# Nanobody variants against a Hyphomicrobiales glycosyl transferase

The target is a glycosyl transferase from Hyphomicrobiales. The site is a set of surface loops that mix nonpolar and charged side chains.

Target sequence: MPLTMRASWRERAVSKAPRFNLTACAIFREEAPFLAEWIRFHQSVGFEHFYLYNNFSTDDFKTVLEPFIQQGLVTLVDWPRPVGQLSAYKDCIRRHWREALWIGLFDIDEFLFAPDGRDVRSVLNAYRDLPGVCVWQAFYGSSGHVERPKGPLVEAYTMRAGPDITTAKTIVNPRMVYKPGVHLSKFLSGEAMDTHRRIIVPGMPPKLDILRINHYWSRSLADLDQKIRRGDASTSAPRDRDWHFDFESKLNVERDEAILKAMRRAG

Starting nanobody: QLQLVESGGGLVQAGGSMRLSCAASGSVSGYVVGWHRQAPGKQRELVAAIRDKGTYYDDSVKGRFTISRDNTKNTVYLQMNSLKVEDTAVYYCARWGEDDQKTLYWGQGTQVTVSS

Predicted starting complex, target first:
Amino acid sequence: MPLTMRASWRERAVSKAPRFNLTACAIFREEAPFLAEWIRFHQSVGFEHFYLYNNFSTDDFKTVLEPFIQQGLVTLVDWPRPVGQLSAYKDCIRRHWREALWIGLFDIDEFLFAPDGRDVRSVLNAYRDLPGVCVWQAFYGSSGHVERPKGPLVEAYTMRAGPDITTAKTIVNPRMVYKPGVHLSKFLSGEAMDTHRRIIVPGMPPKLDILRINHYWSRSLADLDQKIRRGDASTSAPRDRDWHFDFESKLNVERDEAILKAMRRAG
Amino acid sequence: QLQLVESGGGLVQAGGSMRLSCAASGSVSGYVVGWHRQAPGKQRELVAAIRDKGTYYDDSVKGRFTISRDNTKNTVYLQMNSLKVEDTAVYYCARWGEDDQKTLYWGQGTQVTVSS
């Protein structure tokens, strides 16, 4: 078979039935303690596959990921690139656009779900006409935990910032992406919108009712300190420590257990 | 450089309608353009915005206000229906810059007064 015949057959196969409906792509560094819960949670809400990009991790992430790789749930890519998040997203879309209907572009400390407990794939069916769906974040702080608590992260961190501290991440149709972004991507046509079909404009209030992300920004205070030290090794900025702890102090103002309620509703 | 000139404001009775216009000295195509308002003693707030055919509306005006544009005239419109006394404010046209949307270009504003 000539190369052009093989390319034509791949295009026909993907156009009929992508292997996966909902998938996620994330770059990570030093996340071994958190990967298993993140994967299992997202699987429970409808994510079918995970494209994970290792970026200079020195911890036990391979042992943690091995059972998920053997199940066919995780594709692990070694990505030793400085400032590698956008290039990882580009690589993921280039390699996998034919096999996934949706790819969520978000991080290991971000938990995406429907507050009413629905499967995220069912929610996304209402947005198949969009090139991407923007999902607003609720930022969670340490909830007063100095050391990493035992048990699930989603049960331990229950305090969040007010609605003025927010941003969005995008679940993209990989066929439509012209240029991926951390928060907003550019598309061949159309625009990504939130679940209320609003374009993303700086300063607009979030909508957390249909889909939302809990962004566990700090985790424990000890985890935050380790995150800052890793950044200090790359940037060496003492002002970054003061800024990070000041920001964390703003993330613990409101109790919000919507993720736990959603898990019970699904259950 | 970029100039934004609002027009169409004035006095209107509650329940009435009014259309604001914003003429731009440069292109509005491909940019986020919007309307903000500032009531006496309050902070300026975003009311509506448009890029291409995508829109944003504040919940307080959704269903009553409609933003639109005419790219050939570089003009953005705000159609305001079912006006309420609480819609009384100075309305400002704004366009975001082409960078990371941090730069805003403002018009001088037009007064809208809704009487009961």

All structures and outcomes here are computed rather than measured. Numbering is sequential along each chain and follows no antibody scheme.

In the starting model, binder Val32, Leu46, Ala49 and Trp96 gather around target Val201. Binder Thr55 forms a backbone-to-backbone hydrogen bond with target Ile199. Each trial edits the running best, initially this design.

## CDR2 and the CDR3 contact with target Pro202

Trial 1, R51Y/Q101V, is predicted to be harmful. Beforehand, binder Arg51 in CDR2 forms a salt bridge with target Glu191, and binder Gln101 in CDR3 rests on target Pro202. Tyrosine cannot supply the positive charge, but the variant has no reliable pose, and the two edits cannot be judged separately.

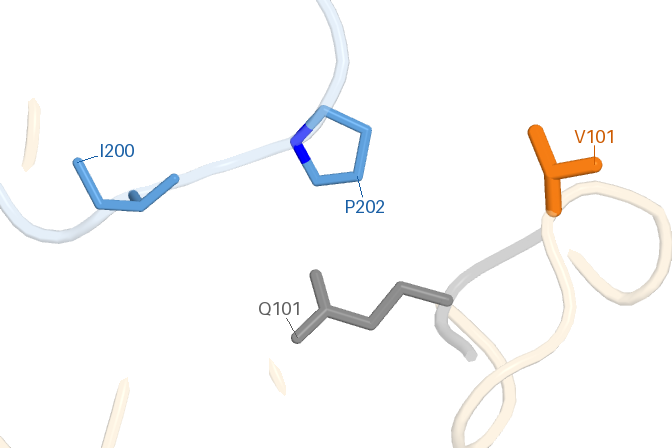
Q101V laid onto the earlier design's pose near target Ile200 and Pro202, with the old side chain gray, the new one orange and target residues blue. These views use one predicted model apiece and draw its polar contacts as dashes; the discussion ignores those that don't recur across predictions.

Trial 2, Y56R/Q101V, is predicted to be very harmful. Binder Tyr56 in CDR2 lies against target Arg198, Met204 and Pro205. An arginine here would replace the ring and bring a like charge near Arg198, although the variant cannot be placed confidently enough to check this. The start remains the running best.

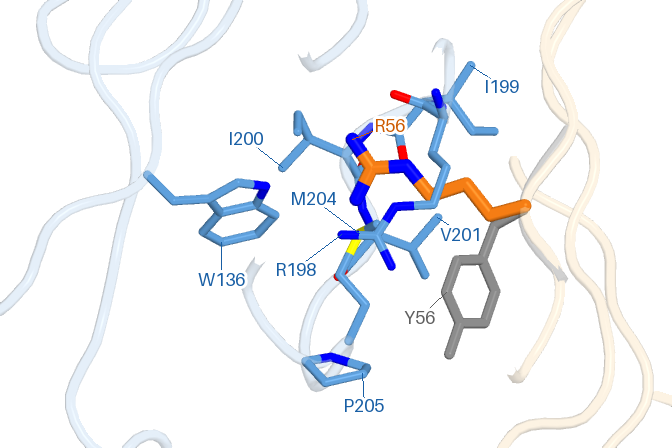
Y56R laid onto the earlier design's pose, with target Arg198, Met204 and Pro205.

In trial 3, D52G is predicted to be helpful and is carried forward. Binder Asp52 in CDR2 sits close to the similarly charged target Glu191, whereas glycine makes no lasting target contact. The gain probably comes from removing repulsion.

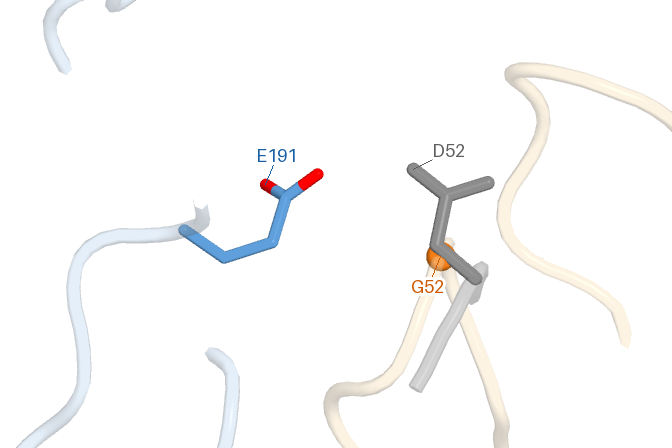
D52G beside target Glu191.

## Around target Ile199 and Val201

Trial 4 makes two CDR1 edits, V28I/V32T, which together are predicted to be very helpful and join the running best. Binder position 28 has no stable target contact before or after. Binder Val32 packs against target Val201, while Thr32 only grazes it and Ile199.

The new contacts appear elsewhere: binder Arg51 meets target Ile199, and binder Arg51 and Gln101 both hydrogen-bond to the backbone of target Ile200. Threonine, similar in size to valine but polar, may suit these polar neighbours better, though neither edit is tested alone.

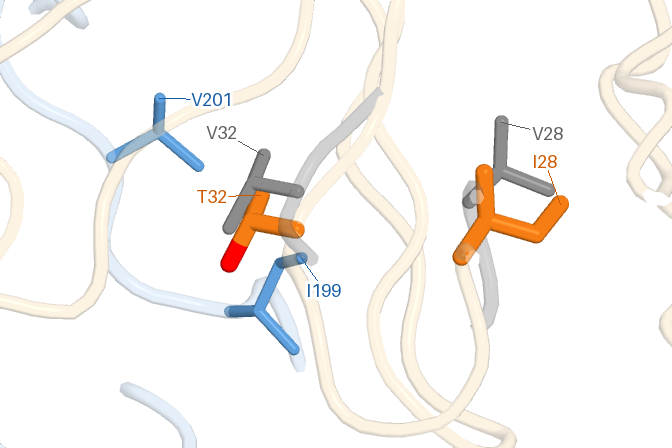
V32T and V28I, with target Ile199 and Val201.

A49F/G54M, in trial 5, is predicted to be strongly harmful. Both small CDR2 residues originally just brush the target. Binder Phe49 now presses on target Ile199, Ile200, Val201 and Met204, and binder Met54 on target Met193 and Ile199. However, binder Leu46 loses its packing on target Val201, binder Arg51 its packing on target Glu191, and binder Thr55 its backbone bond. The added bulk may stop the nanobody from seating closely.

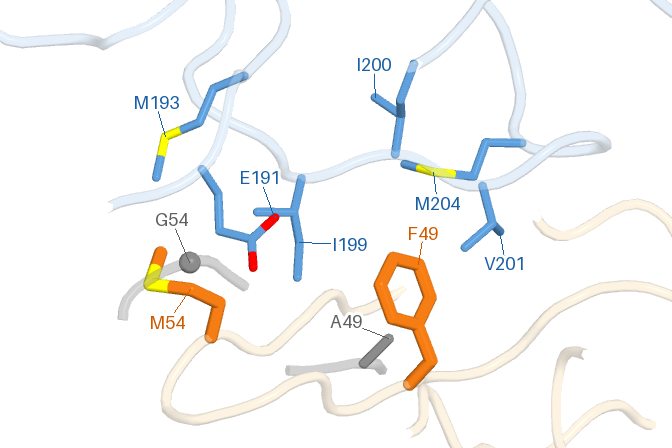
A49F and G54M among target Met193, Ile199, Ile200, Val201 and Met204.

For trial 6, Y56Q/W96T, the prediction is very harmful. The edits remove the binder's Tyr56 ring from target Arg198, Met204 and Pro205, and its CDR3 Trp96 from target Val201 and Pro202. Smaller polar side chains would probably cover these surfaces poorly, but no dependable pose emerges.

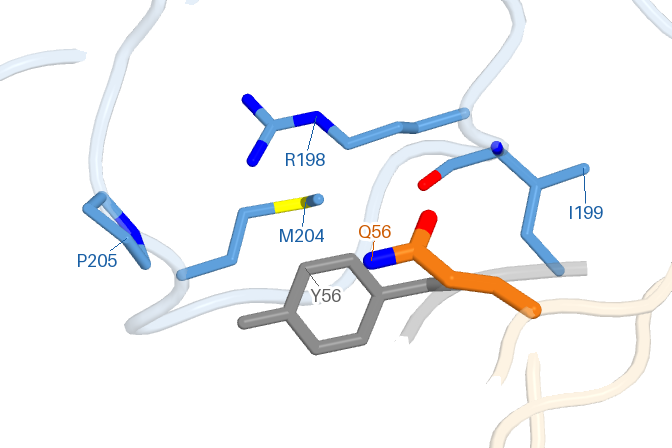
Y56Q with target Arg198, Ile199, Met204 and Pro205.

## CDR3 and the loops it faces

Trial 7, E98D/L104A, is predicted to be helpful, and both CDR3 edits are kept. Binder Glu98 hardly reaches target Lys186, whereas Asp98 packs against it and forms a salt bridge. Binder position 104 makes no persistent target contact in either form.

Binder Asp100 gains hydrogen bonds to the backbone of target His183 and Leu184, and binder Gln101 now touches that leucine. The salt bridge from binder Asp59 to target Lys207 is lost. The shorter acid may let CDR3 settle closer, although L104A could also reshape the loop.

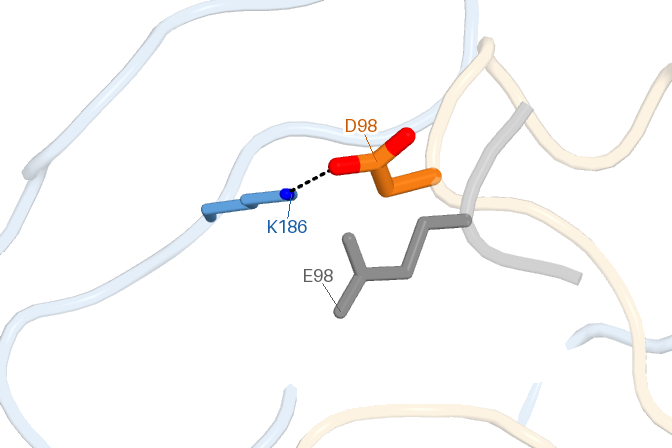
E98D beside target Lys186.

The single edit Q101F in trial 8 is predicted to be harmful. Binder Phe101 contacts target Trp136, Thr167, His183, Ile200 and Pro202, but gives up glutamine's hydrogen bond to the Ile200 backbone. Binder Asp98 gains a salt bridge with target Lys179, while binder Thr55 and Asp100 lose their bonds to target Ile199 and His183, respectively. Broader contact apparently does not make up for these hydrogen bonds.

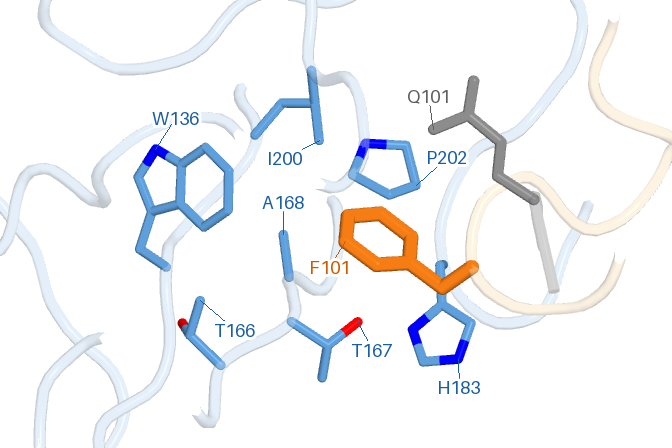
Q101F, with the old binder laid onto the new pose, near target Trp136, Thr167, His183, Ile200 and Pro202.

## The charged contacts at target Glu191 and Lys186

Trial 9, R51A, is predicted to be very harmful. Binder Ala51 still touches target Glu191, but the salt bridge, the packing on target Ile199 and the bond to target Ile200 all disappear. Binder Thr55 also loses its backbone bond. This isolated edit suggests that arginine's charge, reach and hydrogen-bond donors help hold CDR2 in place.

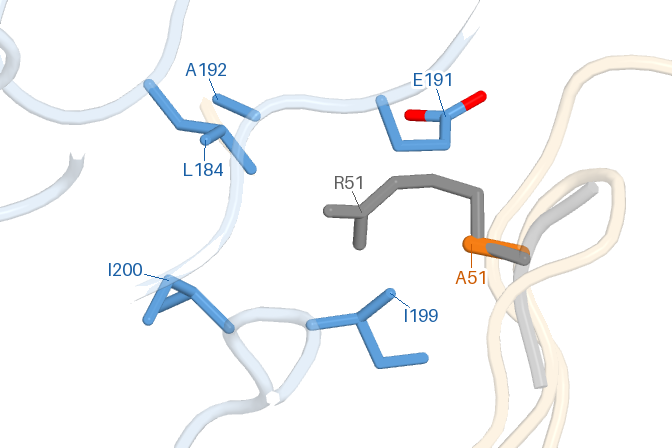
R51A with target Glu191, Ile199 and Ile200.

In trial 10, D98E/Q101I is predicted to be strongly harmful. Back as glutamate, binder residue 98 loses its salt bridge with target Lys186. Binder Ile101 only skims target Pro202, and its side chain cannot hydrogen-bond to target Ile200. Binder Asp100 also comes away from target His183. Either edit could contribute, given trials 7 and 8.

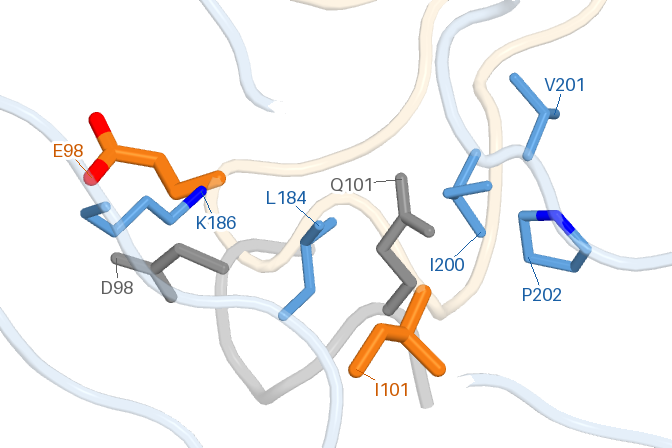
Q101I and D98E, with target Leu184, Lys186, Ile200 and Pro202.

Trial 11 combines R51E/W96Y and is predicted to be very harmful. Binder Tyr96 keeps tryptophan's contacts with target Val201 and Pro202. Binder Glu51 still lies against target Glu191 and Ile199, but without the salt bridge or the bond to target Ile200. Setting acid against acid is the likelier cause, though W96Y is not isolated. New CDR3 contacts with target Lys179 and Gly181 do not offset the loss.

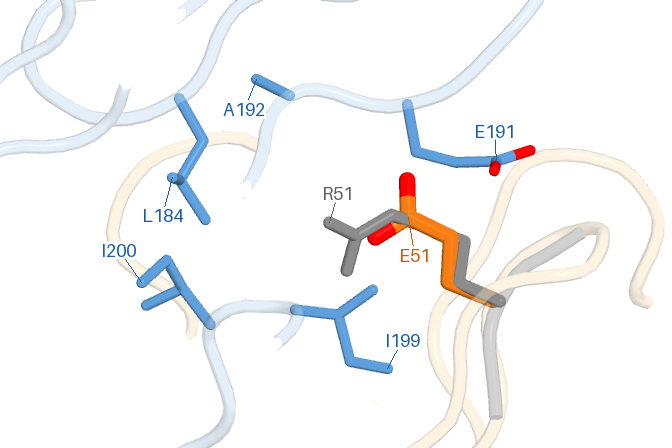
R51E with target Glu191, Ile199 and Ile200.

## CDR2 and its neighbours along target Arg198 to Pro205

A49V/G54S, in trial 12, is predicted to be very harmful. Binder Val49 keeps alanine's contact with target Val201, and binder Ser54 sits more firmly on target Ile199 than glycine does. As in trial 5, binder Leu46 leaves target Val201 and binder Thr55 loses its backbone bond. Even modest growth seems to crowd at least one of these positions.

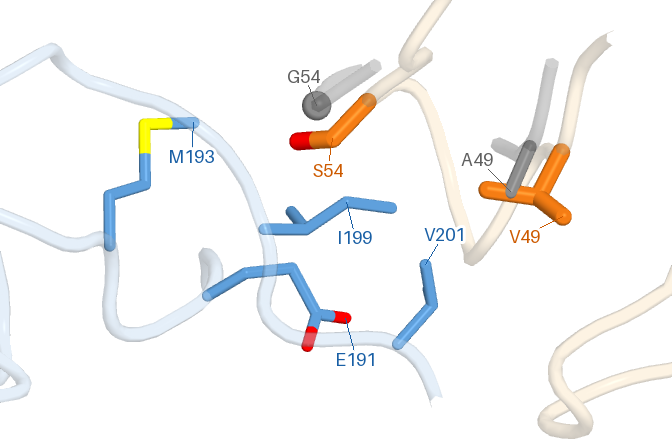
G54S and A49V, with target Glu191, Met193, Ile199 and Val201.

Trial 13, Y56I, is predicted to be strongly harmful. Binder Ile56 retains target Arg198 and Met204 but trades Pro205 for Ile199. Binder Thr32 and Leu46 lose their packing on target Val201 and Met204, respectively. A short, branched side chain probably cannot span the surface that tyrosine covers.

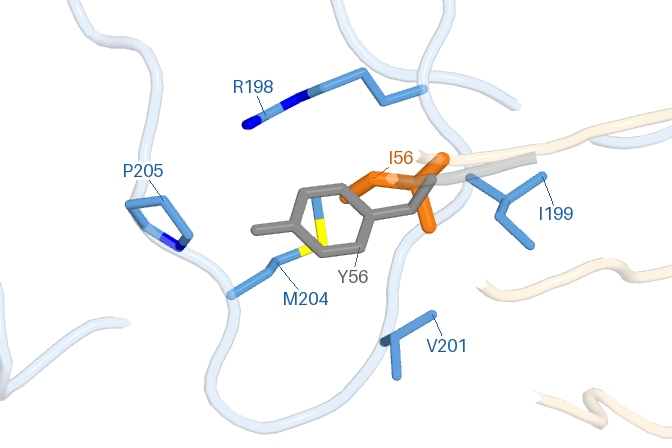
Y56I among target Arg198, Ile199, Met204 and Pro205.

The prediction for trial 14, R51T/D98P, is very harmful. The edits remove the binder side chains that pair with target Glu191 and Lys186, and proline may also constrain CDR3. With no trustworthy pose for the variant, this explanation rests on the earlier contacts alone.

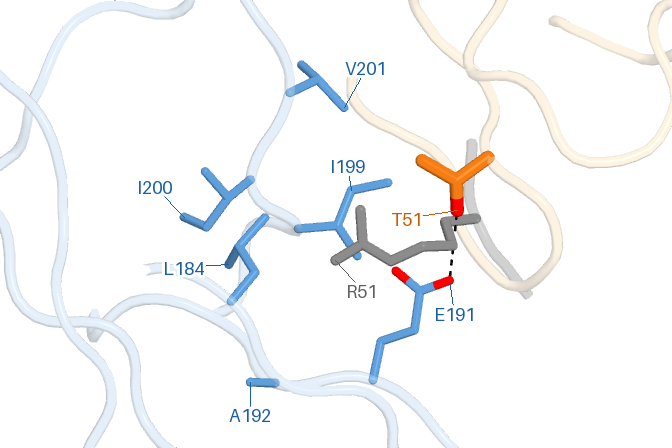
R51T with target Glu191, Ile199, Ile200 and Val201.

In trial 15, T32L/Y56F is predicted to be harmful. Binder Leu32 contacts target Val201, as Thr32 does in the running best. Binder Phe56 keeps target Arg198 and Met204 but exchanges Pro205 for Val201. Binder Arg51 and Thr55 both lose their bonds to the target backbone. Each edit removes a hydroxyl and leucine adds bulk, but the contacts do not show which change matters.

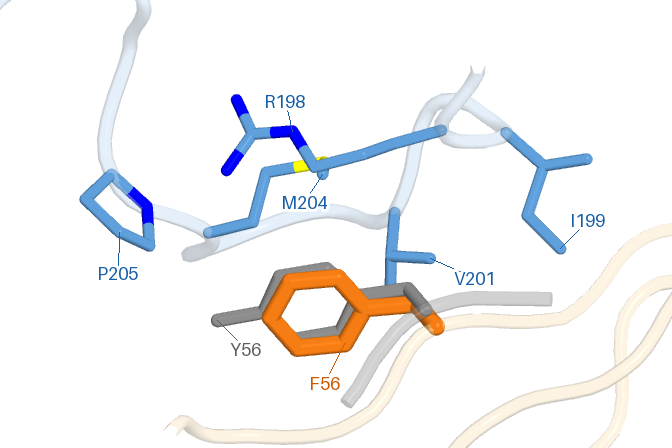
Y56F among target Arg198, Val201, Met204 and Pro205.

## The whole interface

The overall best design comes from trial 7 and carries V28I/V32T/D52G/E98D/L104A. It is predicted to be far better than the start, and its interface is modelled with confidence.

Final nanobody: QLQLVESGGGLVQAGGSMRLSCAASGSISGYTVGWHRQAPGKQRELVAAIRGKGTYYDDSVKGRFTISRDNTKNTVYLQMNSLKVEDTAVYYCARWGDDDQKTAYWGQGTQVTVSS

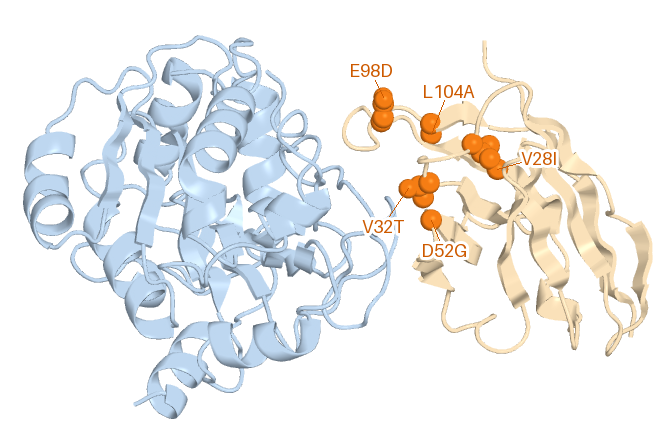
The final complex, with the target pale blue, the binder pale orange and side chains that differ from the start as orange spheres.

The predictions favor a binder that covers the nonpolar loop around target Val201 while hydrogen-bonding to the nearby backbone. Binder Thr32, Leu46, Ala49 and Trp96 surround that valine. Tyrosine is preferred at binder position 56, where it spans target Arg198, Met204 and Pro205.

Among the binder's polar contacts, the models favor arginine at 51 for target Glu191, a short acid at 98 for target Lys186, and glutamine at 101 for the backbone of target Ile200. Binder Thr55 and Asp100 add further backbone bonds, and every variant seen to lose the Thr55 bond ranks lower.

The predictions argue against an acid at binder position 51 or 52, enlarging positions 49 and 54 together, and placing a nonpolar side chain at 101. At this site, extra packing is not expected to help when it costs hydrogen bonds to the target backbone.